Binder substitutions at the edge of a dihydroneopterin aldolase domain

The target is a dihydroneopterin aldolase/epimerase domain-containing protein from Alphaproteobacteria.

Target sequence: MIPSPHFQILVREVAVALPVGGRTTDLDVRVNLRLGTSVTGPFTGDPDDINLTVDYSCIVRHILGPFRDEGPFVDADTLARTLGRFIFAFDGRILTQRIGIHSPADPGFTCQIELERD

Starting 63-residue minibinder: MTLDEALRIALNDAKYRGAPATVKSRIVDGKLRAYVRFEHEGNIIEYLLDDKGIVNIYIYKPQ

This is the structural model for those sequences.
Amino acid sequence: MIPSPHFQILVREVAVALPVGGRTTDLDVRVNLRLGTSVTGPFTGDPDDINLTVDYSCIVRHILGPFRDEGPFVDADTLARTLGRFIFAFDGRILTQRIGIHSPADPGFTCQIELERD
Amino acid sequence: MTLDEALRIALNDAKYRGAPATVKSRIVDGKLRAYVRFEHEGNIIEYLLDDKGIVNIYIYKPQ
């Protein structure tokens, strides 16, 4: 089996307060995105074109701001899946995601999911 | 994608954001790897590059 080349975007920590489980909870959100080498297609454009990569800043800003308006979330799993839907819709070049949710103040409040584009 | 093309993409990302970038390289397992690092909106952005292109982009807070 030939391993597929891949390109990852790894957001290590986004600290945000979100409405989950009936209260506003301080969370650390981690997002690992995997893109295939063909996501940008054959290189046919100017290598100075920023559109050759995914705009990770828009994803981070979404988590920090508008994402709360898709809440309140019943639990961390629902939160993570809702975020994953936004990210897949944001950029079609994203193939898979790993999303981690963790509360520093509540060690039992944790979730990690892996998502594949249908 | 070549290392040179990946370097230009990473440096132009920093330029687009108005951020000064640092570039370092090293030989790992006989292959040249490059690292491009800059700051944007309170995060450190770090590209890991090799002879096949962009390997990873890390986004994390300064310590």

The target's site comprises a strand from Phe7 to Arg12, a helix bearing Tyr56, Ser57 and Arg61, and loops that include His6, Phe43, Leu52 and Asp55. All structures and outcomes here are computed by a predictive model, not measured. Each trial alters the best binder so far, called the template, and is compared with it.

What happens to predicted binding on changing isoleucine 9 to phenylalanine and aspartate 13 to serine? In the binder's first helix, Ile9 touches target Leu52, while Asp13 touches target Ile50 and hydrogen-bonds to Tyr56. Predicted binding is greatly impaired. Phe9 reaches target Pro47, Leu52 and Thr53, but Ser13 has no lasting contact, and binder Arg17 loses its hydrogen bonds to target Tyr56 and Ser57. The extra bulk apparently cannot replace this polar network.

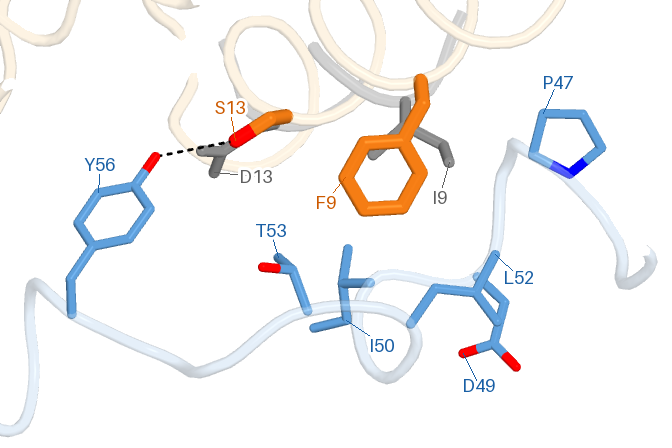
Isoleucine 9 to phenylalanine and aspartate 13 to serine near target Pro47, Leu52 and Tyr56, with old side chains gray, new ones orange and target residues blue. The close-ups each come from a single predicted structure, whose polar contacts are dashed; the description keeps to bonds found in a majority of the models.

Would arginine 17 to asparagine with isoleucine 59 to asparagine alter predicted binding? Arg17 also forms a salt bridge with target Asp55. Ile59, in the binder's fourth strand, pairs its backbone with target Leu10 and Arg12 and rests against Val11 and Tyr56. Yes, binding is predicted to be far weaker. No reliable bound arrangement emerges, perhaps because both a charge pair and a nonpolar contact are removed.

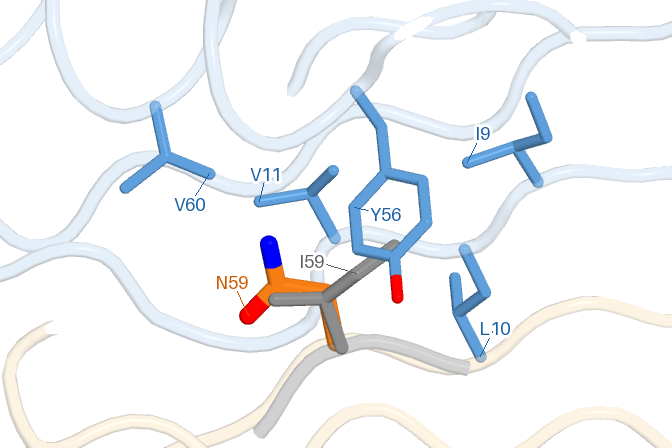
Isoleucine 59 to asparagine beside target Val11 and Tyr56.

Does arginine 17 to tyrosine with isoleucine 59 to valine weaken or strengthen predicted binding? These replace the same partners of target Asp55 and Val11. The pair strengthens it and enters the template. Tyr17 hydrogen-bonds to target Asp55 and lies against Leu52, Tyr56 and Ser57, while Val59 keeps isoleucine's contacts. Binder His40 and Tyr47 gain hydrogen bonds to target Ser57 and Tyr56, respectively, plausibly offsetting those lost by binder Asp13 and Asn56.

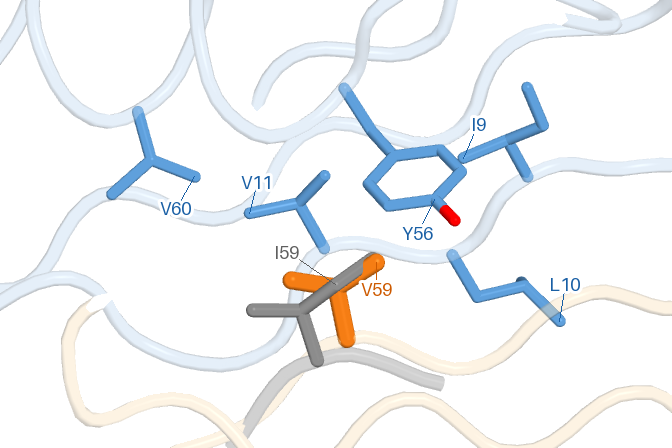
Isoleucine 59 to valine beside target Val11 and Tyr56.

Could tyrosine 17 to aspartate, tyrosine 47 to phenylalanine and tyrosine 58 to leucine boost predicted affinity? Tyr17 bonds to target Asp55, third-strand Tyr47 to target Tyr56, and fourth-strand Tyr58 covers target Leu10 and Arg12. No, they likely reduce it sharply. The model cannot place the binder with confidence. Asp17 may repel target Asp55, though the lost hydroxyl at 47 and ring at 58 could also matter.

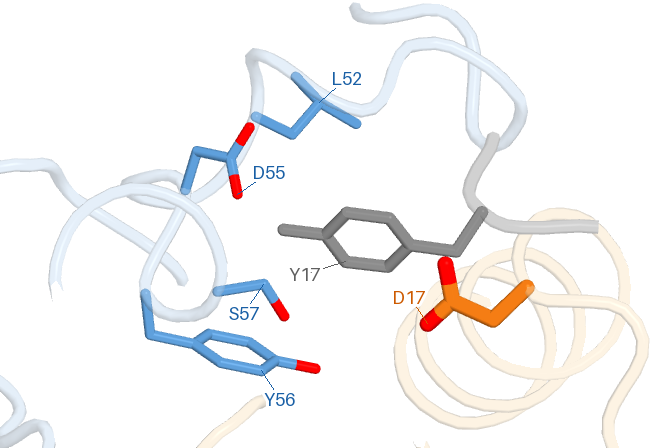
Tyrosine 17 to aspartate near target Asp55 and Tyr56.

What is the impact of isoleucine 9 to leucine, tyrosine 17 to arginine and isoleucine 54 to threonine? Ile9 now only grazes the target, Tyr17 bonds to target Asp55, and fourth-strand Ile54 touches target Phe7. Predicted binding strength increases, and all three are carried forward. Leu9 meets target Phe7 and Phe43, Arg17 restores its salt bridge, and Thr54 skims target Pro5 and His6. Binder Asp13 regains target Tyr56 as Tyr47 releases it, and binder Val55 adds a backbone bond to target His6. Better nonpolar contact and longer strand pairing may both contribute.

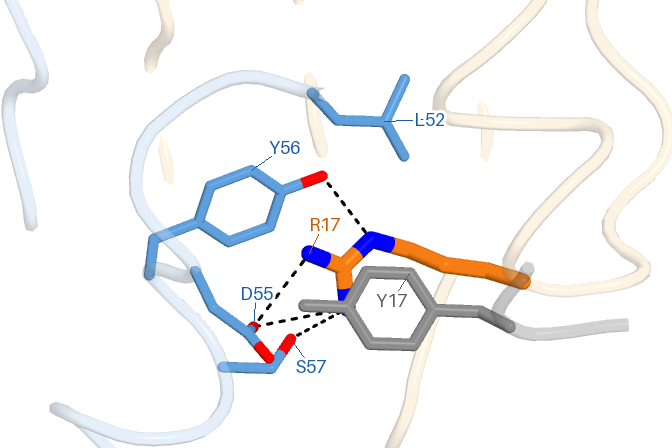
Tyrosine 17 to arginine near target Asp55, Tyr56 and Ser57.

How does predicted binding respond to leucine 9 to valine, lysine 52 to alanine and valine 55 to lysine? Leu9 touches target Phe7 and Phe43, loop residue Lys52 has no stable partner, and Val55 pairs with target His6 and Gln8. It is impaired. Ala52 remains unengaged, Val9 loses Phe43 and Lys55 loses the His6 bond, suggesting that reach and strand pairing both suffer.

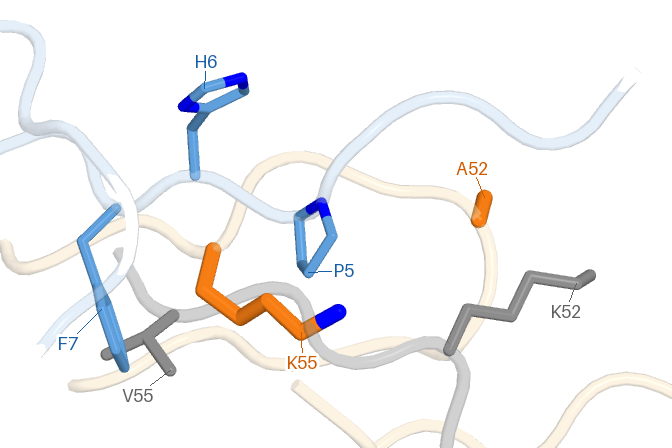
Valine 55 to lysine and lysine 52 to alanine near target Pro5, His6 and Phe7.

Would aspartate 13 to serine alone make any difference? Asp13 lies against target Tyr56 and hydrogen-bonds to it. Yes, the binder is expected to bind far more weakly. Ser13 hardly reaches Tyr56, and binder Arg17 loses target Tyr56 and Ser57. The carboxylate, one helical turn from Arg17, probably helps hold the arginine in position.

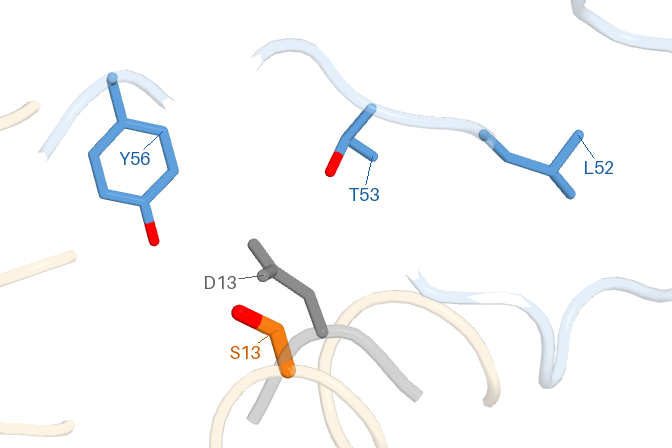
Aspartate 13 to serine near target Leu52, Thr53 and Tyr56.

Does isoleucine 45 to tyrosine weaken or strengthen predicted binding? Ile45, in the third strand, sits against target Tyr56. The substitution weakens it greatly. The binder docks differently, with Tyr45 against target Leu64, which suggests that the ring is too large for the original space.

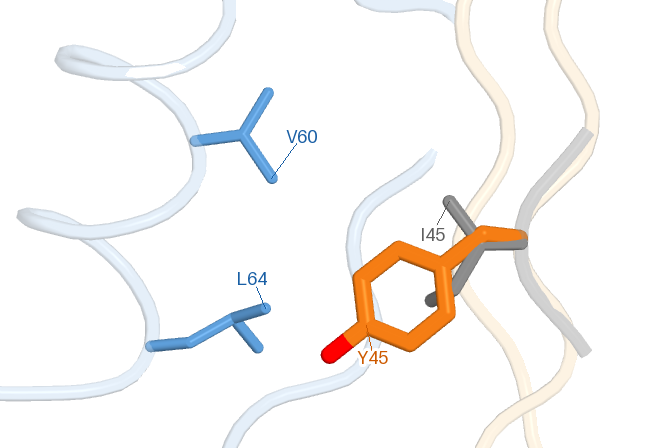
Isoleucine 45 to tyrosine near target Val60 and Leu64, with the old binder overlaid on the new pose.

Could glutamate 5 to glutamine, leucine 9 to isoleucine and valine 59 to isoleucine boost predicted affinity? First-helix Glu5 brushes target Phe43, Leu9 touches target Phe7 and Phe43, and Val59 meets target Val11 and Tyr56. No, they likely reduce it. Gln5 settles against Phe43 and Ile59 keeps valine's contacts, but Ile9 loses Phe7 and binder His40 loses its bond to target Ser57. Leucine's shape may bridge the two rings better.

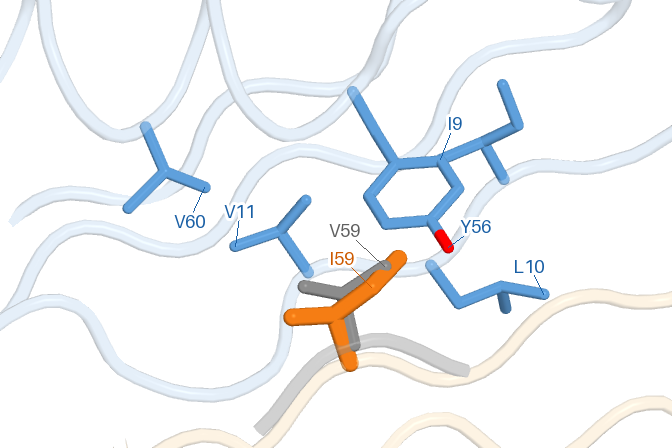
Valine 59 to isoleucine beside target Val11 and Tyr56.

What is the impact of tyrosine 47 to phenylalanine, threonine 54 to isoleucine and valine 59 to isoleucine? Tyr47 lightly contacts target Thr53 and Tyr56, Thr54 skims target Pro5 and His6, and Val59 meets target Val11 and Tyr56. Predicted binding strength decreases steeply. Phe47 stays marginal and Ile59 keeps its partners. Ile54 takes up target Phe7 while binder Leu9 loses it, so they may compete. Bonds to target His6 and Ser57 also disappear.

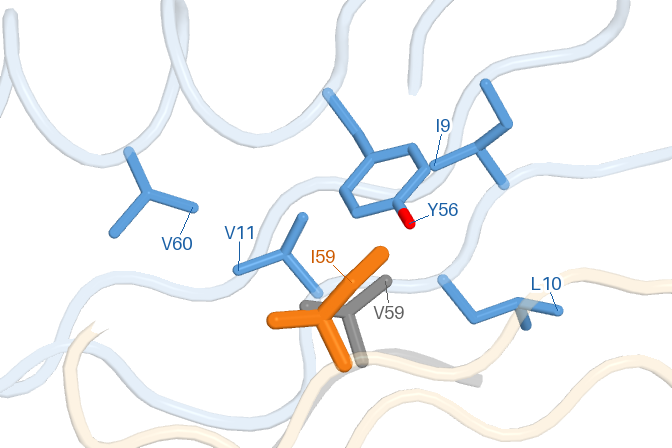
Valine 59 to isoleucine near target Leu10, Val11 and Tyr56.

What becomes of predicted binding with leucine 9 to alanine, lysine 15 to tyrosine and glutamate 41 to glutamine? Leu9 spans target Phe7 and Phe43, first-helix Lys15 grazes target Pro47, and loop residue Glu41 forms a salt bridge with target Arg61. It is severely impaired. Ala9 makes only faint contact, Tyr15 finds no steady partner, and Gln41 hydrogen-bonds to Arg61 without the charge pairing. Both nonpolar and electrostatic attraction probably diminish.

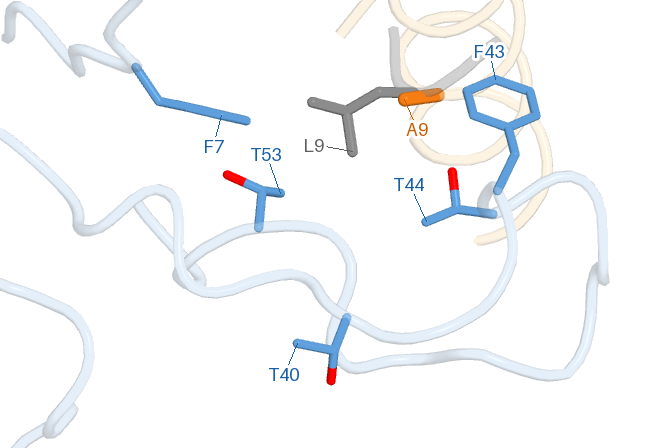
Leucine 9 to alanine near target Phe7 and Phe43.

Would lysine 52 to aspartate alter predicted binding? This loop lysine has no consistent contact with the target. Yes, binding is predicted to be stronger, and Asp52 joins the template. It only brushes target Ser4 and Pro5, but binder Thr54 gains a hydrogen bond to the backbone of target His6. The benefit may be indirect, through settling the loop that leads into the pairing strand.

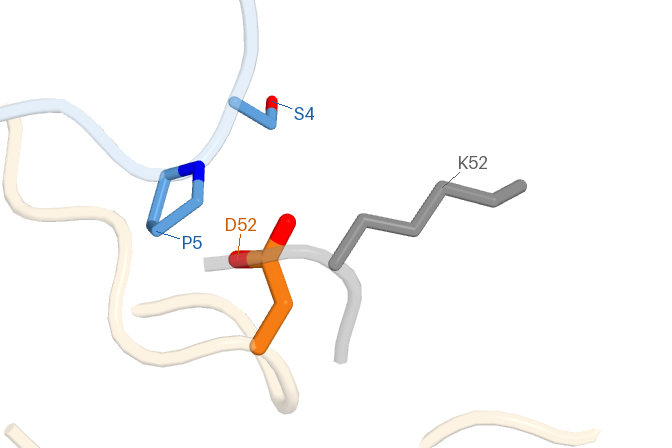
Lysine 52 to aspartate near target Ser4 and Pro5.

Does aspartate 13 to glycine with isoleucine 45 to leucine weaken or strengthen predicted binding? Both original residues contact target Tyr56. The pair weakens it greatly. Leu45 retains that contact, but Gly13 makes none, and binder Arg17 loses its bond to target Ser57. This resembles the serine result, making the missing carboxylate the likelier cause, and glycine may also loosen the helix.

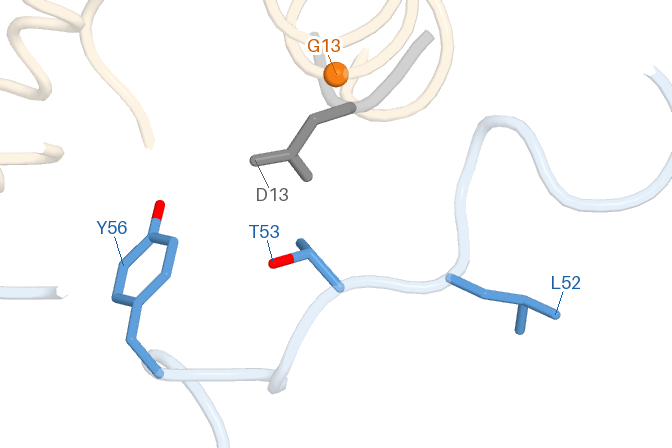
Aspartate 13 to glycine near target Leu52, Thr53 and Tyr56.

Could phenylalanine 38 to tyrosine boost predicted affinity? Phe38, in the second strand, just reaches target Tyr56. No, it likely reduces it substantially. Tyr38 hydrogen-bonds to Tyr56, but binder Asp13 no longer sits snugly against that residue, and binder His40 loses its bond to target Ser57. The added hydroxyl seems to disturb more than it contributes.

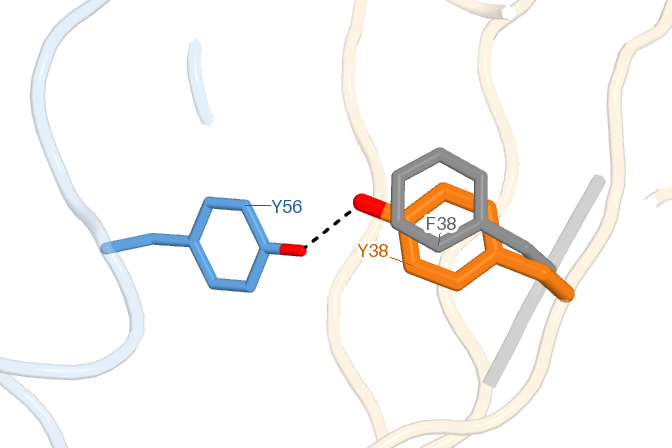
Phenylalanine 38 to tyrosine beside target Tyr56.

What is the impact of phenylalanine 38 to tyrosine, aspartate 52 to tyrosine and valine 55 to leucine? Phe38 grazes target Tyr56, Asp52 brushes target Ser4 and Pro5, and Val55 pairs with target His6 and Gln8. Predicted binding strength decreases sharply. Leu55 preserves the pairing, Tyr52 has no stable partner, and binder Arg8 gains a salt bridge with target Asp48. Tyr38 again bonds to Tyr56 with the same nearby losses, and could explain much of the decline.

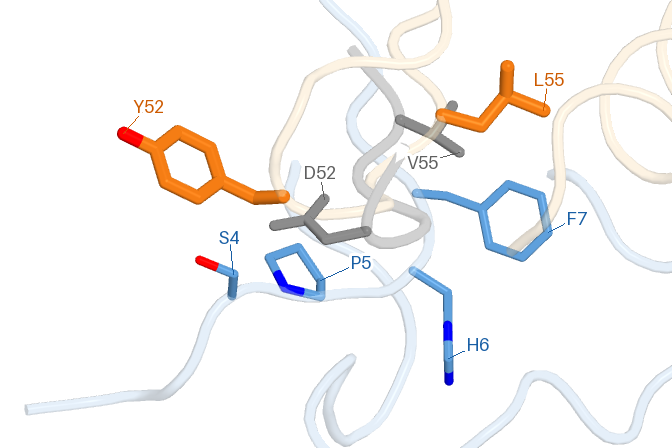
Valine 55 to leucine and aspartate 52 to tyrosine near target Ser4, Pro5, His6 and Phe7.

How does predicted binding fare with arginine 17 to histidine, threonine 54 to isoleucine and valine 55 to leucine? Arg17 engages target Asp55, Tyr56 and Ser57, while Thr54 and Val55 both bond to target His6. It is greatly impaired. His17 merely grazes Tyr56, both His6 bonds vanish, and Ile54 meets target Phe7 and Phe43 as binder Leu9 loses Phe7. Weakening both ends of the interface probably accounts for this.

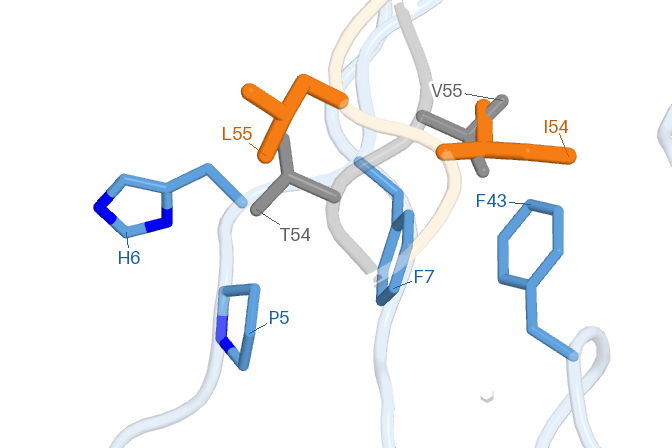
Threonine 54 to isoleucine and valine 55 to leucine near target His6, Phe7 and Phe43, with the old binder overlaid on the new pose.

The best design overall carries isoleucine 9 to leucine, lysine 52 to aspartate, isoleucine 54 to threonine and isoleucine 59 to valine. It is predicted to bind far better than the start, with a confidently modelled interface.

Final sequence: MTLDEALRLALNDAKYRGAPATVKSRIVDGKLRAYVRFEHEGNIIEYLLDDDGTVNIYVYKPQ

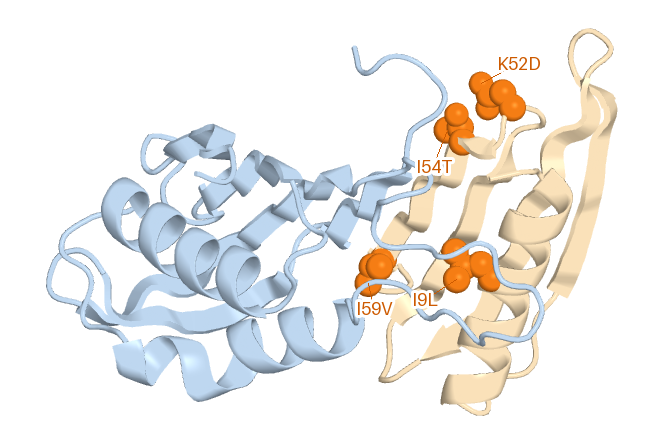
The final complex, with the target pale blue, the binder pale orange and side chains that differ from the start as orange spheres.

The predictions favor a binder whose residues 54 to 60 run along target His6 to Arg12, with polar Thr54 at the start, Asp52 in the preceding loop, compact nonpolar Val55, Ile57 and Val59, and aromatic Tyr58 and Tyr60 against target Arg12. Binder Leu9 suits target Phe7 and Phe43. Around target Tyr56, they favor the binder's Asp13 carboxylate, aliphatic Ile45 and a long hydrogen-bond donor at 17, either arginine or tyrosine, to reach target Asp55. Binder His40 and acidic Glu41 complement target Ser57 and Arg61.

The clearest things to avoid, each tested alone, are serine at binder position 13 and tyrosine at 38 or 45. Combined substitutions also argue, less directly, against shrinking Leu9, shortening residue 17, neutralizing Glu41 or restoring isoleucine at 54. A new contact appears to be worth little if it disrupts the network around target Tyr56.